Side-chain preferences of a nanobody modelled against a GIY-YIG domain protein

The surface that the nanobody covers is assembled from separate stretches of the target chain. An early segment contributes valines, a proline and an aspartate, and a later one runs from a helix through a tyrosine-bearing loop into a strand carrying leucine and phenylalanine. The target is a GIY-YIG domain-containing protein from an Omnitrophica bacterium, and the sequence used may be only one domain of it.

Target sequence: MASLNMQGPYVLVPDKIDEVVPAKTPGNYAIGYVADSDFIVRYVGRASTDLNRELKGMVYRLSDCLFFKFSMAKSSKEAFKKECINYHDFGGNTQLKNTGHPVRRNGEEDWKCPCCDV

Starting nanobody sequence: QVQLQESGGGLVQPGGSLRLSCAASGSISNIVIMGWYRQDPGKGRELVALINRASATYYAGSVKGRFTISRDNAKNTVYLEMSSLKPEDTAVYYCNALTREGRYGYYDFWGQGTQVTVSS

Computed backbone of the complex, before any changes:
Amino acid sequence: MASLNMQGPYVLVPDKIDEVVPAKTPGNYAIGYVADSDFIVRYVGRASTDLNRELKGMVYRLSDCLFFKFSMAKSSKEAFKKECINYHDFGGNTQLKNTGHPVRRNGEEDWKCPCCDV
Amino acid sequence: QVQLQESGGGLVQPGGSLRLSCAASGSISNIVIMGWYRQDPGKGRELVALINRASATYYAGSVKGRFTISRDNAKNTVYLEMSSLKPEDTAVYYCNALTREGRYGYYDFWGQGTQVTVSS
């Protein structure tokens, strides 16, 4: 059984994000819903610089999902690696609402997914 | 801008029921979440229940199983059905609408509040 190793779930609204998620730090998140006390992952992501701000961008992006989990990362590179692990562990774009594999941004071109050759 | 009009508060005995209503008007197309908060004198507002445009809901633990939030999209109105009311539910109840402003921004709009008093 796959595990996120994240805090939560918390309701995905700006006030709760401000309460529990530090600003100006890299990290990872998952968006989903709760069924029978289980958090069902529908989307995974990362923040390279500000996890608080990135989560605010996810409010109401998936209409059936009102909850999130999160974790802090030591660096943006570690957040990329964890996003990749989470993406693959939870079924990639065949099970998740993610449209594709985690992408590399400027300056990240040599970062490698620990799970595949993408 | 968004205007919110609450109604339905009042005085009830423990174990009783009330139905709160909140009608939204104005620039309502940007509302993504509506909900109810409550406030005791001298304290901050606490979240009670939320409902989003797709009818996904959240309840605070203290009210789960006793309160039900719903919405009527045709009337732009949300409801809070409160049952099995307890003295600790006594508060001013405020309707809230969260509107999206750009990619990362949000504004909260608030109603005037409606008093709920549960008195033994």
């Amino acid at each position: 059984m796959a595990s996120l190793n994240m805090q939560g779930p918390y309701v995905l609204v700006p006030d709760k994000i401000d309460e529990v998620v530090p600003a100006k730090t890299p990290g990872n998140y998952a968006i989903g819903y709760v069924a029978d006390s289980d958090f069902i992952v529908r989307y995974v992501g990362r923040a390279s610089t500000d996890l608080n701000r990135e989560l605010k961008g996810m409010v109401y992006r998936l209409s059936d999902c009102l909850f999130f989990k999160f974790s802090m990362a030591k660096s943006s590179k570690e957040a990329f690696k964890k996003e990749c692990i989470n993406y693959h562990d939870f079924g990639g774009n065949t099970q998740l609402k993610n449209t594709g594999h985690p992408v590399r941004r400027n300056g990240e071109e040599d970062w490698k997914c620990p799970c595949c050759d993408v | 801008q968004v205007q919110l009009q609450e109604s339905g508060g009042g005085l009830v005995q423990p174990g009783g029921s009330l139905r709160l209503s909140c009608a939204a008007s104005g620039s309502i197309s940007n509302i993504v979440i509506m909900g109810w908060y409550r406030q005791d004198p001298g304290k901050g507002r606490e979240l009670v229940a939320l409902i989003n445009r797709a009818s996904a809901t959240y309840y605070a633990g203290s009210v789960k199983g006793r309160f039900t939030i719903s919405r009527d999209n045709a009337k732009n109105t949300v409801y809070l059905e409160m049952s099995s009311l307890k003295p600790e539910d006594t508060a001013v109840y405020y309707c809230n609408a969260l509107t999206r402003e750009g990619r990362y921004g949000y504004y909260d709009f608030w109603g005037q509040g409606t008093q709920v008093t549960v008195s033994s």

Residues are numbered sequentially along each chain, without an antibody numbering scheme. Binding has not been measured, and every structure and effect described here is a computational prediction. Each candidate carries one edit to the nanobody and is compared with the incumbent, the best design up to that point.

The first candidate, L98R, replaces a CDR3 leucine that packs against the target's P14. I would call it a loss for predicted binding. The arginine leaves P14 to pack and hydrogen-bond with target Y60, while binder N52 and R53 lose their hold on that tyrosine. The new hydrogen bond apparently does not repay the loss of a nonpolar partner for the proline and the rearrangement around it.

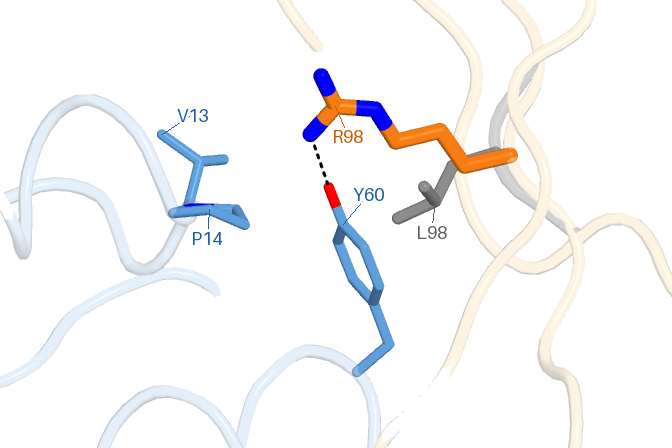
L98R near target V13, P14 and Y60, with the old binder laid onto the new pose, the old side chain in gray, the new one in orange and target residues in blue. The close-ups each come from a single predicted structure, whose polar contacts are dashed; some don't hold up in repeat predictions, and the text doesn't count them.

R100K edits a CDR3 arginine that hydrogen-bonds to the backbone of target V59 and lies near the like charge of target R61. In summary, the predicted change is neutral. Lysine keeps the hydrogen bond and avoids R61, and binder R103 gains a salt bridge to target E54. Either basic side chain seems adequate, and the incumbent keeps its arginine.

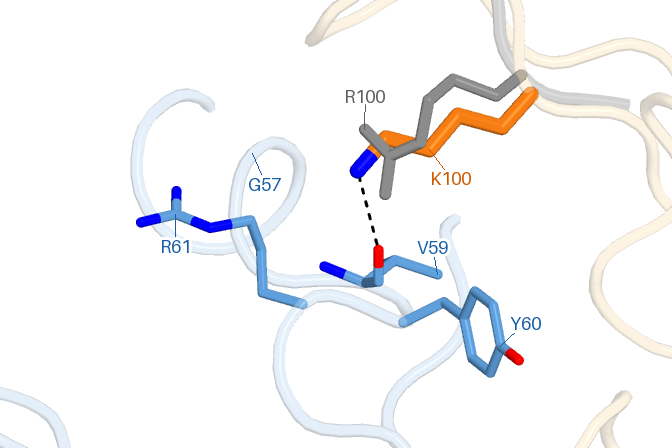
R100K beside target G57, V59, Y60 and R61.

E101L changes a CDR3 glutamate with no lasting contact to the target. The mutant looks like an improvement in the model and becomes the incumbent. Leucine makes no lasting contact either, so the interface does not explain the gain. An effect on loop conformation or overall charge is possible.

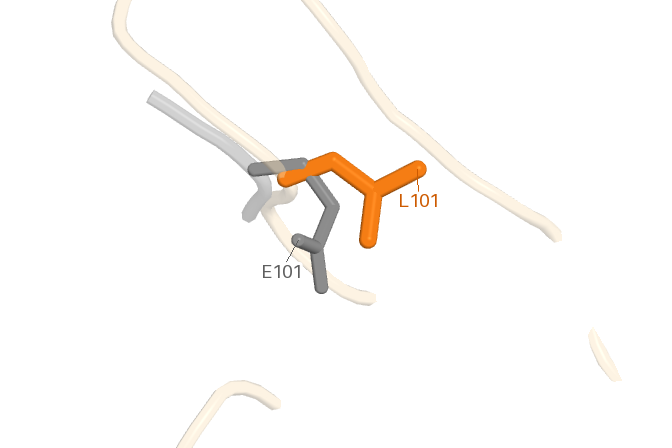
E101L, with no target residue near enough to be drawn.

I28T alters a CDR1 isoleucine that has no persistent partner on the target. Predicted binding holds steady, and the edit is not adopted. Threonine also stays clear of the interface, which probably explains the indifference to its polarity.

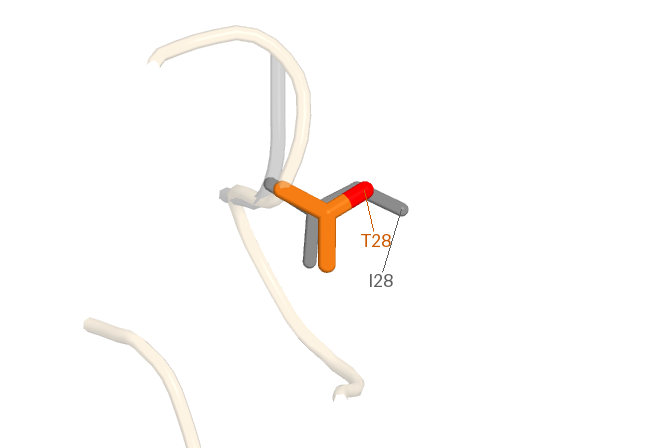
I28T, with no target residue within drawing range.

L50W replaces a CDR2 leucine that only grazes target V11 and V13. The predicted outcome is a large loss of affinity. The model cannot place this variant with confidence, so no new contacts can be trusted. The indole ring may simply be too large for the space beside the valines.

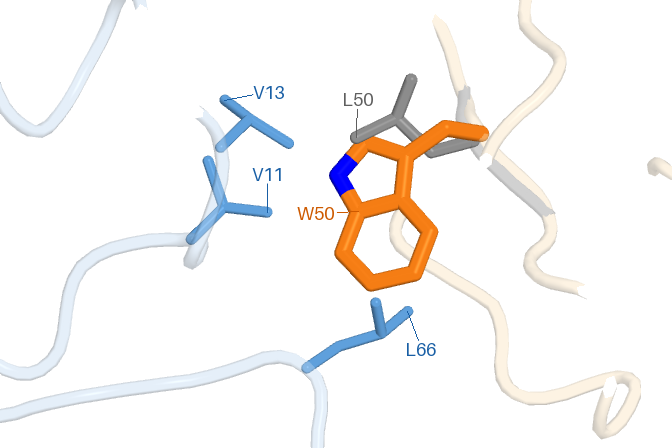
L50W laid onto the earlier design's pose, near target V11, V13 and L66.

L98M returns to the binder leucine that rests on target P14. The computed effect is unfavorable for binding. Methionine still packs on the proline, so the contacts alone do not explain the decline. Taken with the arginine result, it suggests that a compact, branched side chain fits better here than a long, flexible one.

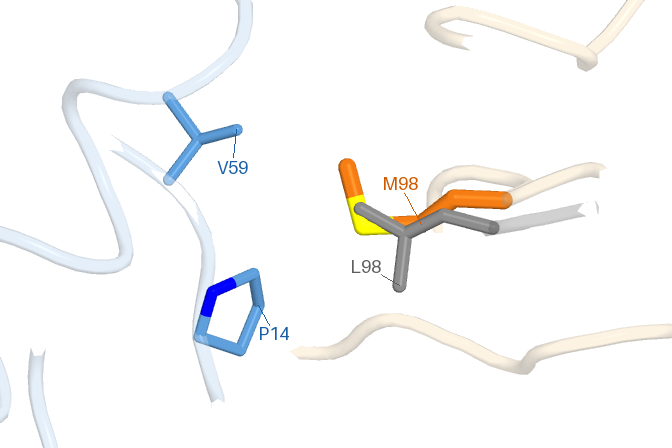
L98M beside target P14 and V59.

A56S adds a hydroxyl to a CDR2 alanine that, in the incumbent, packs against target D64 and L66. I would count this as a loss in predicted affinity. Serine keeps the L66 contact and hydrogen-bonds to the backbone of target S63, but no longer packs on D64. The site may be too confined to accept even this small addition without cost.

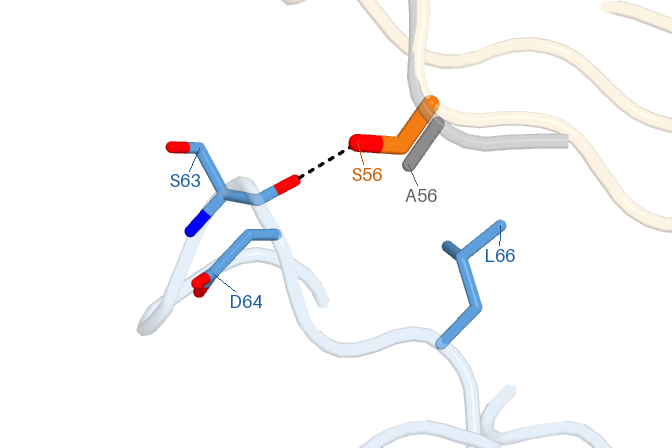
A56S among target S63, D64 and L66.

N52L replaces a CDR2 asparagine that packs on target Y60 and L66 and hydrogen-bonds to the backbone of target S63. The modelled result amounts to a large setback. Leucine retains the packing but cannot form the hydrogen bond. A small polar amide probably suits the space along this loop better than a bulkier hydrocarbon.

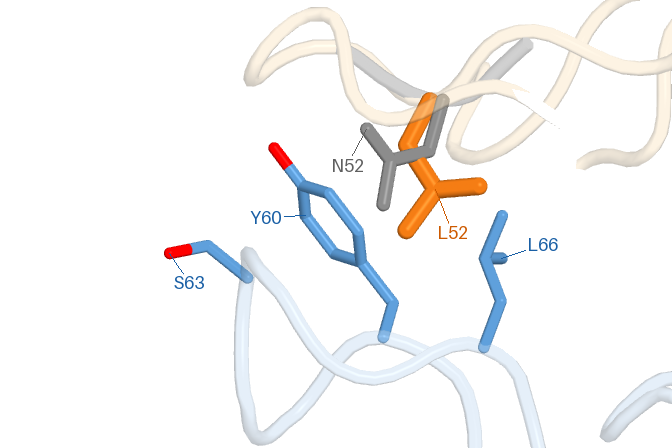
N52L among target Y60, S63 and L66.

D108N edits a CDR3 aspartate lying close to the like charge of target D15. This mutant looks like a step forward in predicted binding, and it joins E101L in the incumbent. Asparagine hardly contacts D15, so the benefit most likely comes from removing repulsion while keeping nearly the same shape.

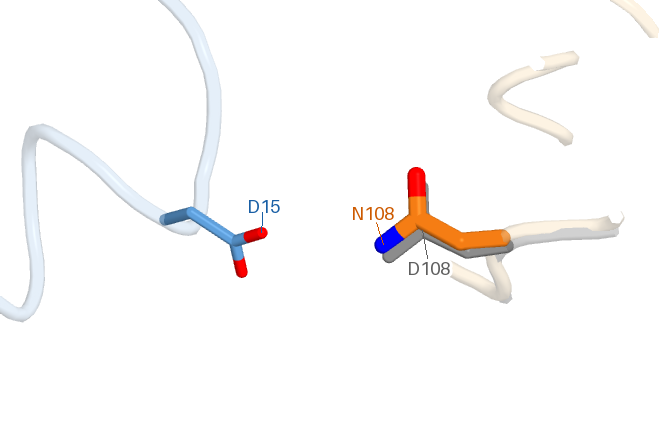
D108N beside target D15.

Y58K replaces a CDR2 tyrosine that packs against target V11 and F67. Predicted binding deteriorates sharply. Lysine reaches the same residues, but a narrow chain with a charged tip is presumably a poor substitute for a broad aromatic face on this nonpolar patch.

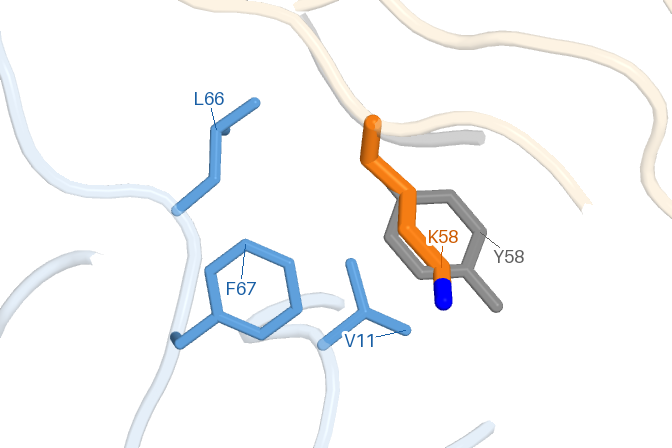
Y58K against target V11, L66 and F67.

A54G removes the methyl group of a CDR2 alanine that packs on target S63. The prediction is a gain of affinity, and the edit is carried forward. Glycine only brushes S63, and the contacts around target Y60 reorganize. Binder N52 and R53 release it, binder R100 and Y106 now pack on it, and R100 gives up its hydrogen bond to target V59. Extra room or backbone freedom in CDR2 may let the tyrosine settle against CDR3.

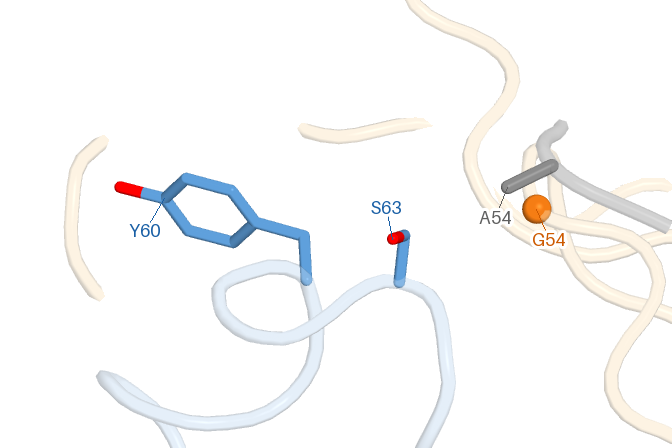
A54G near target Y60 and S63.

A56V enlarges the binder alanine that now packs on target D64. The computed effect on binding is strongly unfavorable. Valine touches both D64 and L66, but binder Y106 loses target Y60 as binder R53 regains it. As with serine, growth beyond a methyl group appears costly, perhaps because it displaces the loop.

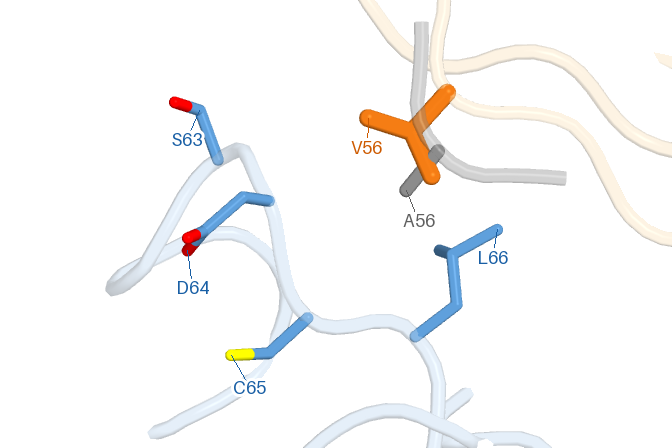
A56V beside target S63, D64, C65 and L66.

Y58H puts a different ring in place of the binder tyrosine on target V11 and F67. I would call it a large loss for predicted binding. Histidine keeps both contacts, yet target Y60 shifts from R100 and Y106 back to the binder's CDR2. Histidine and lysine both offer less nonpolar surface than tyrosine, which may be their shared weakness.

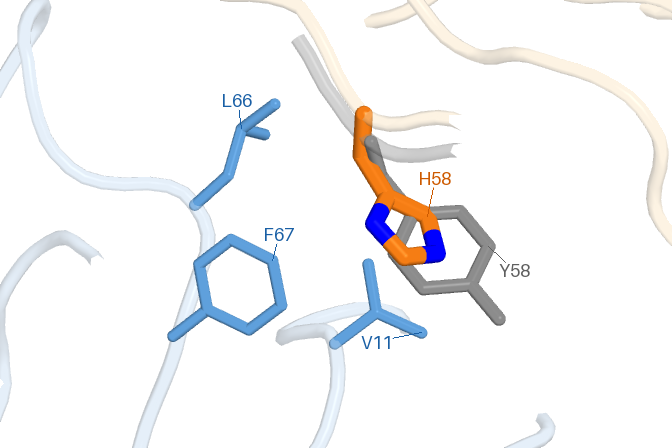
Y58H against target V11, L66 and F67.

G54Y places a large side chain where the binder's glycine just skims target S63. In sum, the model predicts a setback. Tyrosine packs on S63, as alanine did, and this contact seems worth less than the room or flexibility that glycine provides.

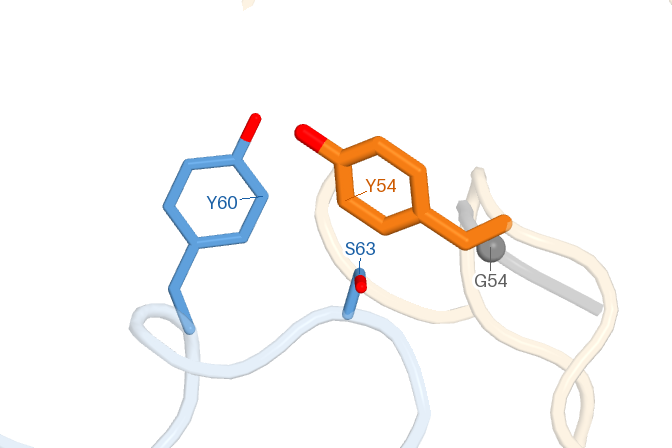
G54Y near target Y60 and S63.

N52Q lengthens the binder asparagine, which in the current incumbent only lightly touches target L62, S63, C65 and L66. The mutant looks like a large step backward in the model. Glutamine packs on target Y60 and L66, while binder R100 and Y106 lose Y60 and R100 returns to target V59 and R61. Since the amide is preserved, polarity is evidently not enough, and the added length probably matters.

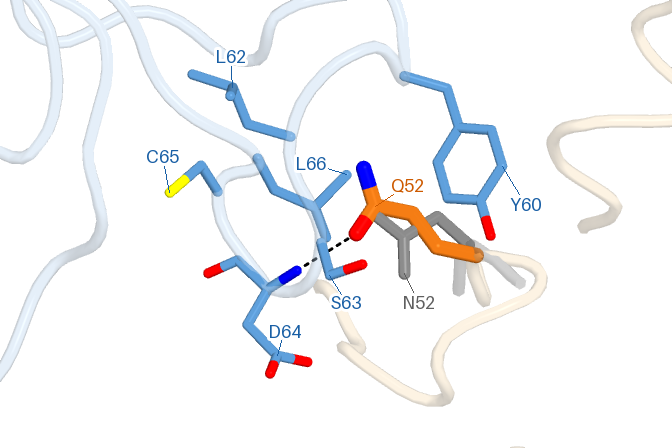
N52Q beside target Y60 and the stretch from L62 to L66.

N52Y substitutes an aromatic ring for the same lightly engaged asparagine. Modelled binding falls steeply. Tyrosine also packs on target Y60 and L66, again with binder R100 and Y106 losing Y60, and binder A56 parts from target D64. Leucine, glutamine and tyrosine differ in chemistry but are all larger than asparagine, which points to limited space.

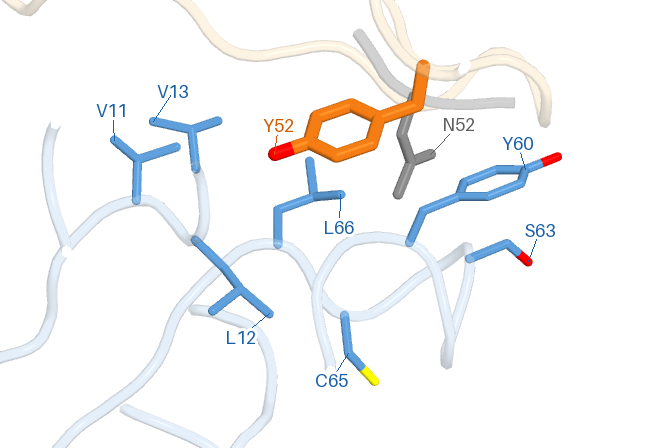
N52Y among target V11, V13, Y60, S63 and L66.

Y104G strips the side chain from a CDR3 tyrosine that packs on R53 and G57 of the target helix. The predicted outcome is essentially no change in affinity, and the incumbent stands. Glycine makes only a glancing contact with target K56, and binder Y106 loses target Y60. The ring at 104 thus seems to contribute little on balance, and the Y106 contact with Y60 cannot be decisive by itself.

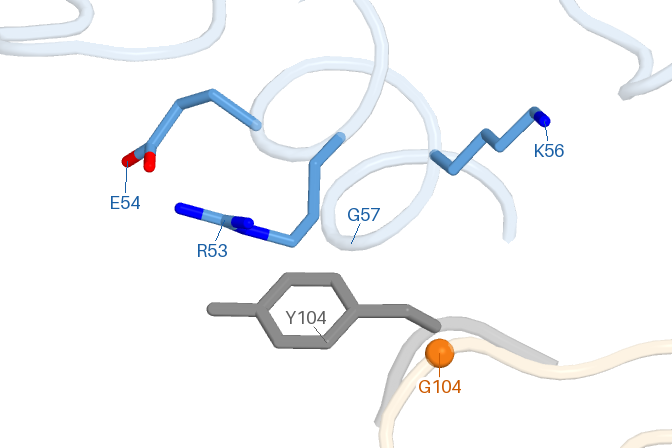
Y104G beside target R53, E54, K56 and G57.

G54E introduces an acidic side chain at the binder glycine next to target S63. Its computed effect is unfavorable for binding. Glutamate packs on S63 without gaining a salt bridge. Alanine, tyrosine and glutamate all trail glycine, so the likely cost lies in having a side chain here at all.

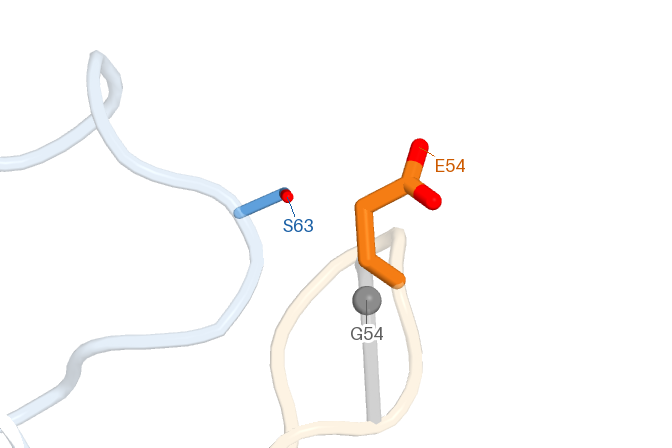
G54E beside target S63.

Y106R replaces a CDR3 tyrosine that packs on target P14, K56, V59 and Y60 and hydrogen-bonds to the K56 backbone. I would count it as a large loss in predicted affinity. Arginine preserves the hydrogen bond and the contacts with P14 and Y60, but no longer packs on K56 or V59. The ring probably fills this site in a way that arginine cannot, and a positive charge near K56 may add to the penalty.

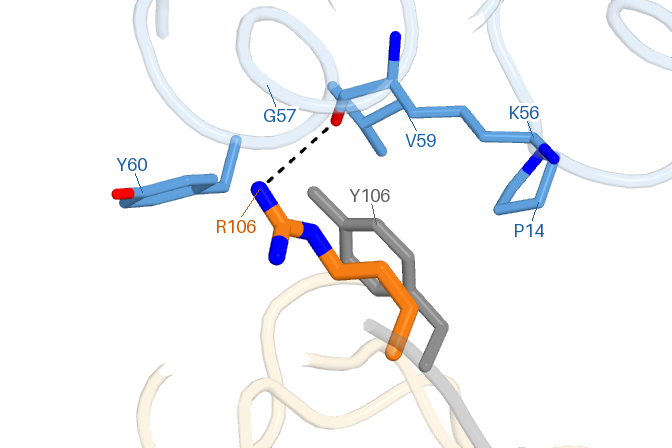
Y106R among target P14, K56, G57, V59 and Y60.

The best design overall is A54G+E101L+D108N. It is predicted to bind far better than the starting nanobody, and its interface is modelled with confidence.

Final nanobody sequence: QVQLQESGGGLVQPGGSLRLSCAASGSISNIVIMGWYRQDPGKGRELVALINRGSATYYAGSVKGRFTISRDNAKNTVYLEMSSLKPEDTAVYYCNALTRLGRYGYYNFWGQGTQVTVSS

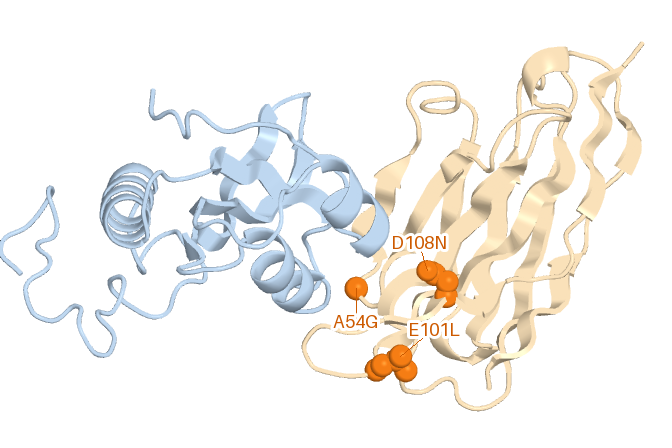
The whole final complex, with the target in pale blue, the binder in pale orange and the side chains that differ from the start as orange spheres.

The predictions favor a binder that covers the target's nonpolar patches with well-fitted side chains. Binder Y58 supplies a large aromatic ring for target V11 and F67, binder Y106 another for the site formed by P14, K56, V59 and Y60, and binder L98 a branched aliphatic group for P14. Target Y60 is held by binder V32, Y106 and R100, the last also through a hydrogen bond. Lysine serves equally at 100 in the starting design, and position 104 tolerates losing its ring.

Along the target stretch from L62 to L66, the predictions favor small binder residues: asparagine at 52, glycine at 54 and alanine at 56. They also prefer a neutral amide at 108, opposite target D15, and leucine over glutamate at 101, for reasons the contacts do not reveal. The features to avoid are added bulk at binder positions 50, 52, 54 and 56, long or charged replacements at 58, 98 and 106, a smaller polar ring at 58, and a negative charge facing D15.